The target is a DUF1450 domain-containing protein: MGIILVEICEGSLINAIDVEAELESQYPEVAVISNECLMSCGLCTYSPFAIVNGKRVFAETPGACLEKIKAAIEAELKNLL

The starting design is a 65-residue minibinder: SNNDIKRRIIEDLIRTATRIIEKIIEKGIKKIKRKKSARAVIAKASRKIRRIIRVISDKIRAVLN

Predicted structure:
Amino acid sequence: MGIILVEICEGSLINAIDVEAELESQYPEVAVISNECLMSCGLCTYSPFAIVNGKRVFAETPGACLEKIKAAIEAELKNLL
Amino acid sequence: SNNDIKRRIIEDLIRTATRIIEKIIEKGIKKIKRKKSARAVIAKASRKIRRIIRVISDKIRAVLN
């Protein structure tokens, strides 16, 4: 896969960090898209989370979630090698 | 054949990029309708799309080499 899609909810706790700027500046293959509601389940109000190429990533804090997102991105990039 | 494998890789790269670009445009349209700030939304979407096209072009060239 050549482009990695990261999806976040606009209401997510992860928005304490500018995830789009952070990820797109570090990984040119990454496109971050922000949606109003990804799940209609309220998860974004309880835990920071994102979806990386269709896989959900959760953590207790926004910083920890960002690190998990980066790890998922790097795993996807290694699979292309 | 080796050419068939390369063709399938290129087709998948283009299909995936097209899907993501469509999402960027769709989201940009929704933002314009909601916030009425067309210039900033268009500029940001254009930069993203241009970057994606460059990345895909580089990957296609690598497949063909």

The site combines a hydrophobic patch (target I3, L5 and I33), exposed backbone around P28 to V32, and acidic residues (E20 and E24 on a helix, E10 and E36 on loops). From the binder's first helix, I20, K23 and I24 cover the patch, while R34 pairs with target E10 and E36. From its second helix, K44, K48 and R51 face the acidic helix, and I52, V55 and I56 gather around target I3. All structures and binding effects here are computational predictions, not measurements. Each round modifies the baseline, meaning the best design so far.

## Round 1: R51K

Binder R51 lies against target E24, forms a salt bridge with it, and hydrogen bonds to the backbone of P28 and V30. The predicted interaction of the R51K variant loses strength against the baseline. Lysine keeps the salt bridge and the V30 bond, but gives up the P28 bond and the packing. Its single amine probably cannot span as many partners as arginine's broad guanidinium group.

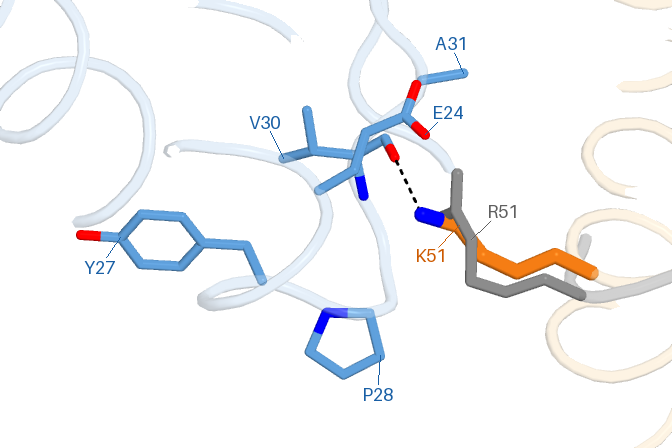
R51K near target E24, P28 and V30, with the old side chain gray, the new one orange and target residues blue. The close-ups each come from a single predicted structure, whose polar contacts are dashed; the description keeps to bonds found in a majority of the models.

## Round 2: N2H+R51K

The same lysine substitution is paired with one at binder N2, a loop residue with no lasting target contact. The N2H+R51K mutation compromises predicted affinity. The complex is too uncertain for contacts to be read. R51K was unfavorable alone and may be enough to explain this.

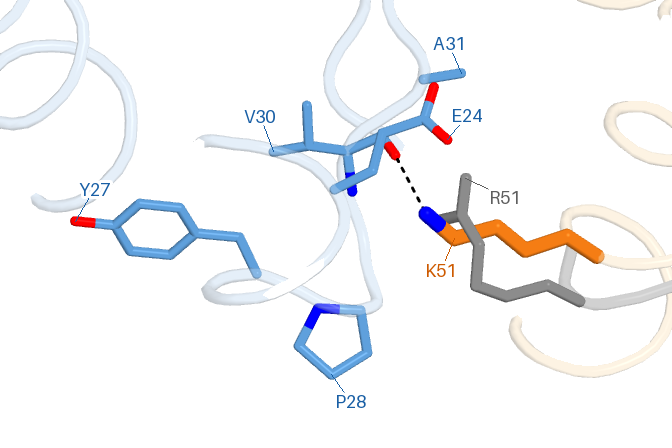
R51K beside target E24, Y27, P28 and V30.

## Round 3: I24M

Binder I24, on the first helix, rests against target I33. What I24M produces is weaker predicted binding. No reliable binding geometry emerges, but flexible methionine may fit this strand surface less well than the more rigid isoleucine.

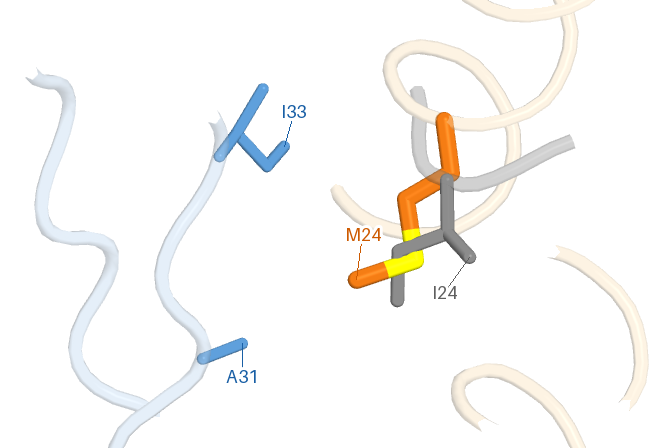
I24M with target A31 and I33.

## Round 4: I20M

One helical turn earlier, binder I20 sits on target I3 and L5. Swapped into the baseline, I20M severely impairs modelled binding. The variant cannot be placed with confidence. Since both residues are hydrophobic, shape is the likely issue.

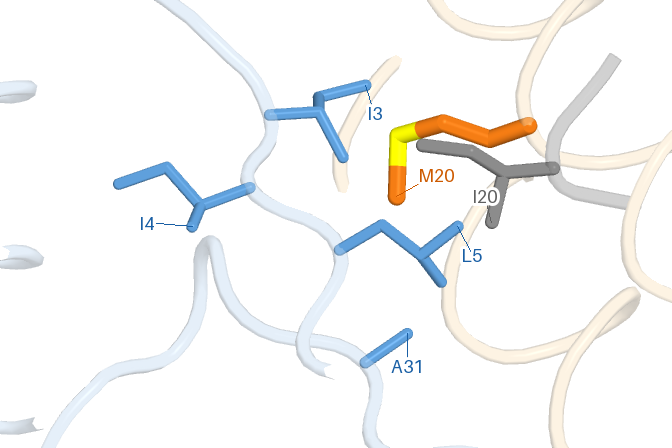
I20M with target I3, I4, L5 and A31.

## Round 5: L13A+K48I

Binder L13, on the first helix, only grazes target G2. Binder K48 lies along target E20, forms salt bridges with E20 and E24, and hydrogen bonds to the V32 backbone. In the modelled complex, L13A+K48I binds far less favorably than the baseline. There is no trustworthy structure to inspect. Isoleucine can make none of lysine's polar contacts, which makes it a suspect, although the two substitutions are not separated here.

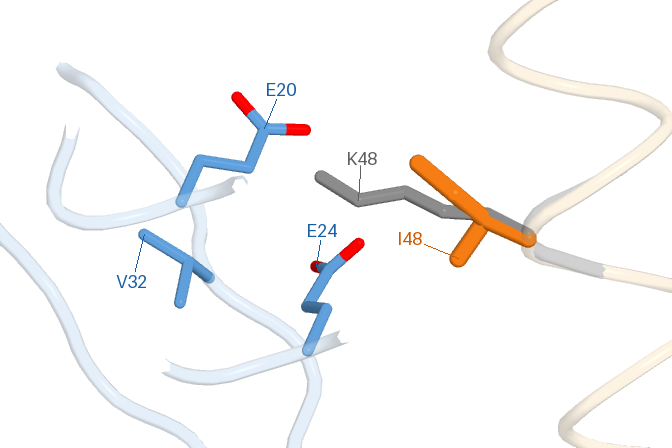
K48I, laid onto the baseline's pose, near target E20, E24 and V32.

## Round 6: K48M

This time binder K48, the partner of target E20, E24 and V32, changes alone. K48M likely makes the design a much looser binder. Its contacts cannot be assigned reliably. Methionine roughly preserves lysine's length without the charged amine, suggesting that the amine is what matters.

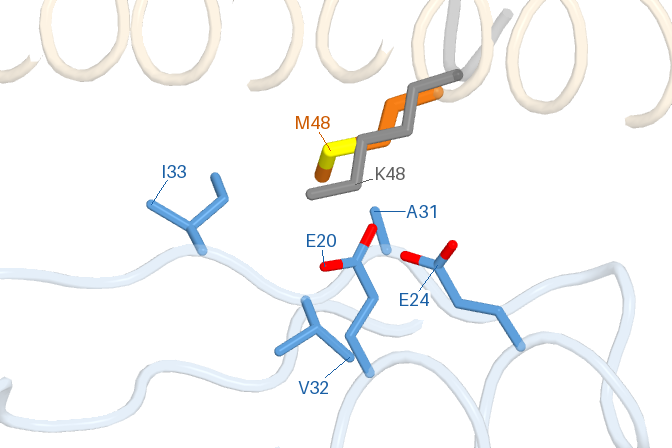
K48M near target E20, E24 and V32.

## Round 7: K48R+V55I

Binder K48 bridges the two helical glutamates, while V55, farther along the second helix, nestles against target I3, P28 and E29. The computed interaction of K48R+V55I loses a great deal of strength against the baseline. Its placement is uncertain. Arginine may not fit where lysine does, isoleucine may crowd its neighbors, or both. Keeping the positive charge is not sufficient in this pair.

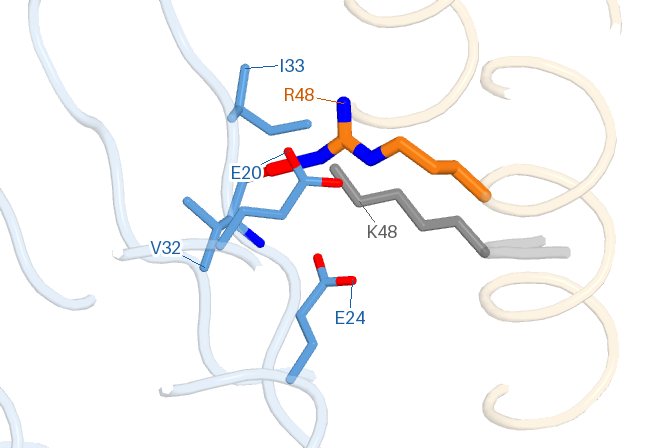
K48R with target E20, E24, V32 and I33.

## Round 8: D12V

Binder D12 is on the first helix and makes no persistent target contact. The D12V mutation compromises expected affinity. Valine does not engage the target either. Elsewhere, binder K23 gains a salt bridge to target E7, and binder I52 loses contact with target I3. These indirect shifts do not clearly explain the result.

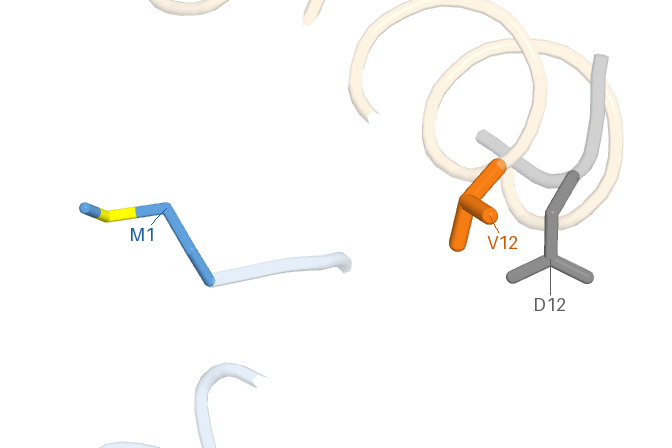
D12V with target M1.

## Round 9: I20Y

Binder I20, which covers target I3 and L5, now becomes aromatic. I20Y yields weaker predicted binding. Tyrosine touches target I3, I4 and L5 and hydrogen bonds to N53. Binder K23 gains a salt bridge to target E7, and binder R51 gains a bond to the target's Y27 backbone but loses its E24 salt bridge. Binder I24 and V55 also come off target I33 and I3, respectively. The ring seems to win its own contacts at the cost of disturbing those of both helices.

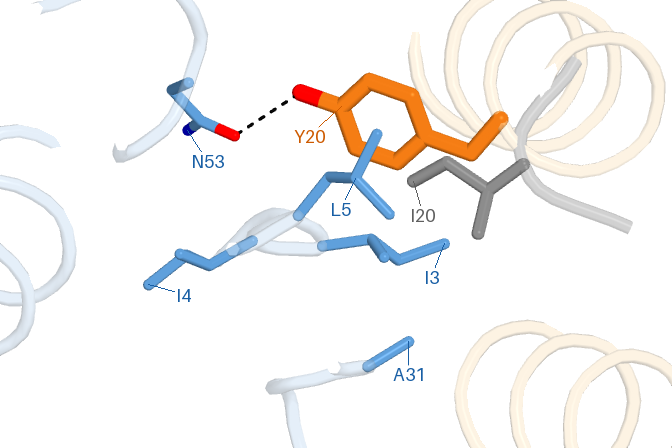
I20Y among target I3, I4, L5 and N53.

## Round 10: R34P

Binder R34, at the end of the first helix, forms salt bridges with target E10 and E36. Introduced into the baseline, R34P impairs computed binding. Proline has no stable contact with the target. The lost charge pairing is a likely cause, and proline may also distort the helix end.

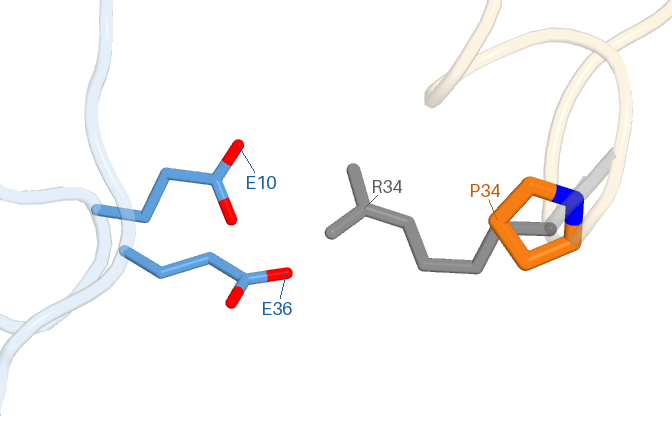
R34P with target E10 and E36.

## Round 11: I20V

The baseline is still the starting design, with binder I20 on target I3 and L5. In the modelled complex, I20V binds more favorably and becomes the new baseline. Valine touches the same residues, so the contacts alone do not explain the gain. Taken with methionine and tyrosine, it suggests that this spot suits a compact, beta-branched side chain.

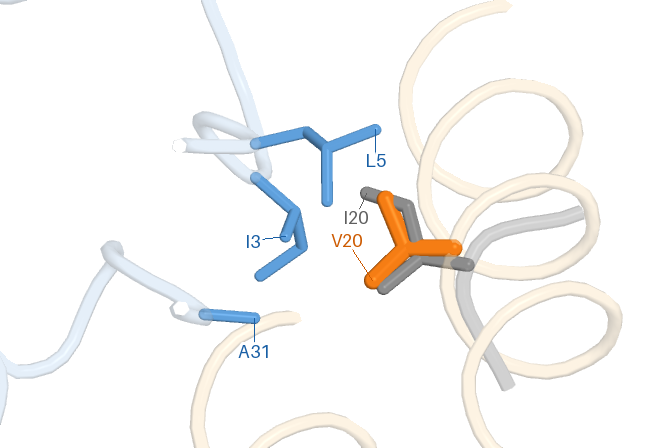
I20V with target I3, L5 and A31.

## Round 12: R51F

Binder R51 still links target E24 with the P28 and V30 backbone. R51F likely makes the design a far looser binder than the baseline. No dependable arrangement is predicted. Phenylalanine is flat like a guanidinium group, but has neither the charge nor the hydrogen bond donors that this site appears to need.

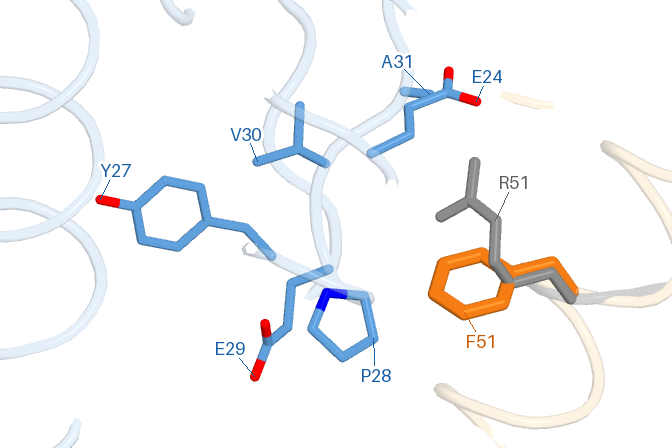
R51F, laid onto the baseline's pose, near target E24, P28 and V30.

## Round 13: K23L+K35G

In this baseline, binder K23 leans on target L5, and the binder's loop residue K35 has no consistent partner. The predicted interaction of K23L+K35G gains strength, and both substitutions carry forward. L23 keeps the L5 contact, while G35 stays unengaged. Binder K59 picks up packing with target M1, and binder I24 and K48 lose theirs with target I33 and E20. Leucine may suit the hydrophobic patch better, or glycine may relax the loop between the helices, but neither is tested alone.

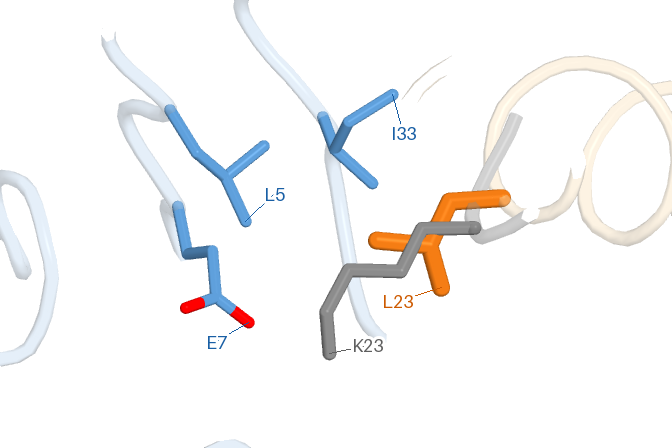
K23L with target L5, E7 and I33.

## Round 14: K27R+K44N

Binder K27, on the first helix, now lies on target I33 and hydrogen bonds to N35, while binder K44 forms a salt bridge with target E20. The K27R+K44N mutation leaves predicted affinity about the same and is not kept. R27 rests against I33 and N35, N44 hydrogen bonds to E20, and binder I24 regains target I33. The substitute contacts may roughly offset the lost ones.

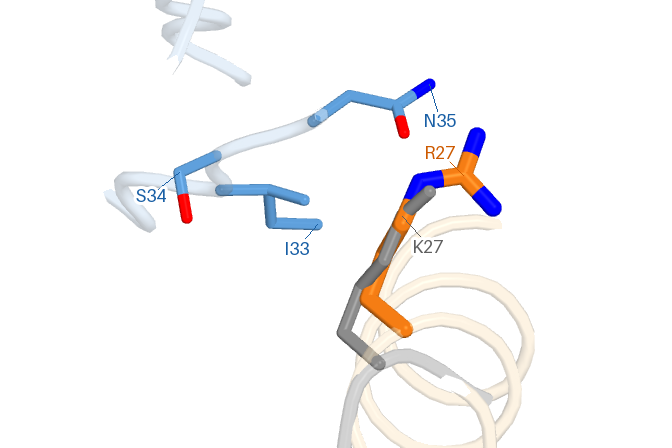
K27R with target I33, S34 and N35.

## Round 15: G28A+R34K

Binder G28, on the first helix, has no regular target contact, and R34 pairs with target E10 in this baseline. What G28A+R34K produces is essentially unaltered modelled binding, so the baseline stays. A28 remains unengaged and K34 pairs with target E36. Either basic residue can probably serve these acidic loops.

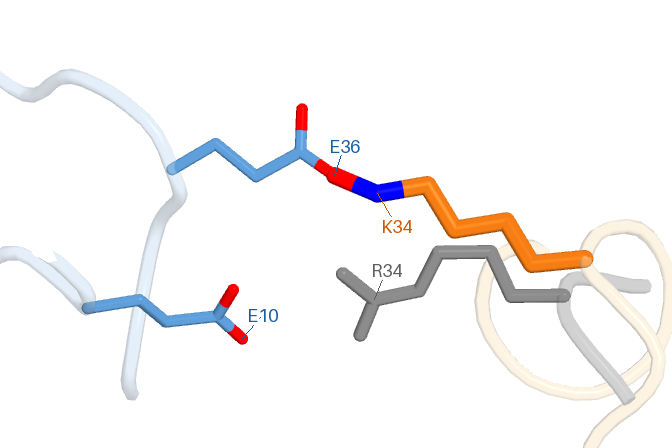
R34K with target E10 and E36.

## Round 16: K27T

Binder K27, touching target I33 and N35, now changes alone. Swapped into the baseline, K27T does not appreciably alter predicted binding and is not adopted. Threonine keeps the I33 contact without the N35 hydrogen bond. Binder I24 returns to target I33, while binder K59 lets go of target M1. The N35 bond therefore looks dispensable.

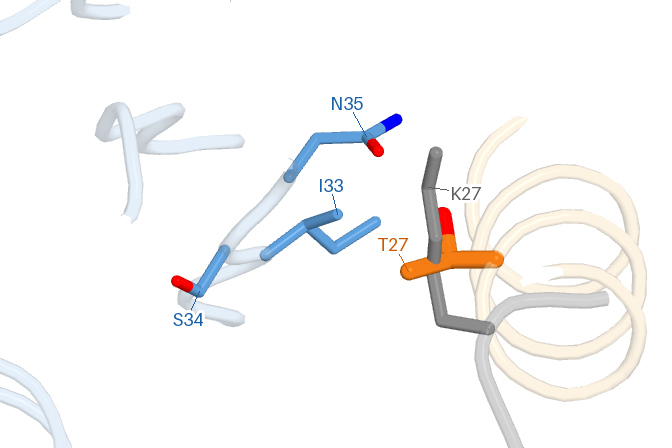
K27T beside target I33, S34 and N35.

## Round 17: L13F+R51K

Binder L13 brushes target M1 and G2, and R51 holds target E24, P28 and V30. In the computed complex, L13F+R51K binds less favorably than the baseline. F13 settles against M1 and G2, and binder I24 regains target I33. K51 touches P28 and bonds to the E24 backbone, but arginine's salt bridge and original backbone bonds are gone. As round 1 suggests, that loss probably outweighs any benefit from the added packing.

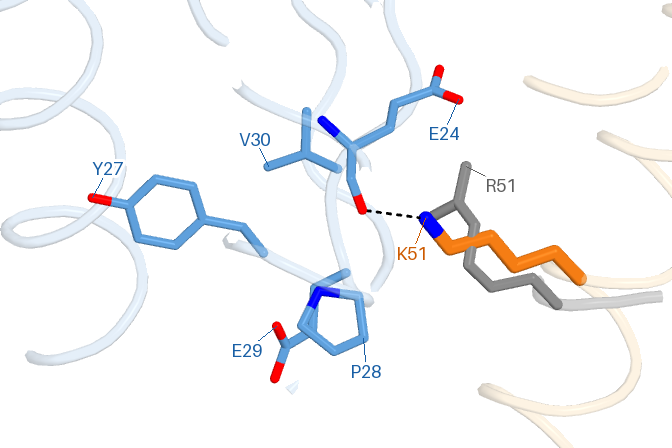
R51K near target E24, P28, E29 and V30.

## Round 18: T16N

Binder T16, on the first helix, makes only glancing contact with target I3. T16N likely makes the design a tighter binder, and it is kept. Asparagine fits against target G2 and I3 and hydrogen bonds to the I3 backbone, although binder K59 loses a salt bridge with target E29. The longer amide side chain plausibly reaches backbone that threonine could not.

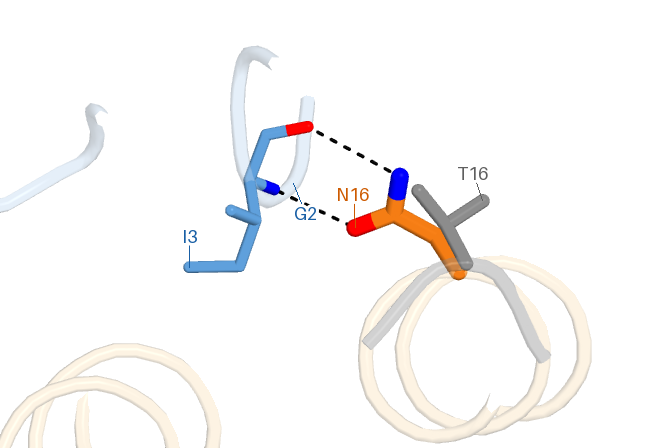
T16N with target G2 and I3.

## What this target wants

The best design carries T16N+I20V+K23L+K35G and is predicted to bind far better than the start, with a confidently modelled interface: SNNDIKRRIIEDLIRNATRVIELIIEKGIKKIKRGKSARAVIAKASRKIRRIIRVISDKIRAVLN

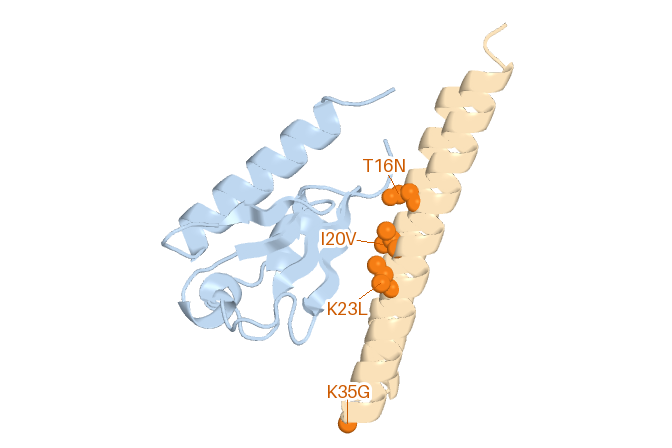
The final complex, with the target pale blue, the binder pale orange and side chains that differ from the start as orange spheres.

On the binder's second helix, the predictions favor lysine at 48 and arginine at 51, which pair with the target's acidic helix while bonding to its exposed backbone. Binder I52, V55 and I56 supply hydrophobic cover for target I3.

On the first helix, they favor asparagine at 16 for the target's I3 backbone and a compact valine at 20. Leucine at 23, against target L5, is supported only together with glycine at 35. Position 34 appears to accept either basic residue, and 27 tolerates threonine or, alongside K44N, arginine.

The predictions argue against hydrophobic replacements at binder positions 48 and 51, lysine at 51, methionine at 20 or 24, tyrosine at 20, proline at 34, valine at 12, and the K48R+V55I pair. Extra local contacts are not expected to help when they cost the binder its hold on the acidic helix.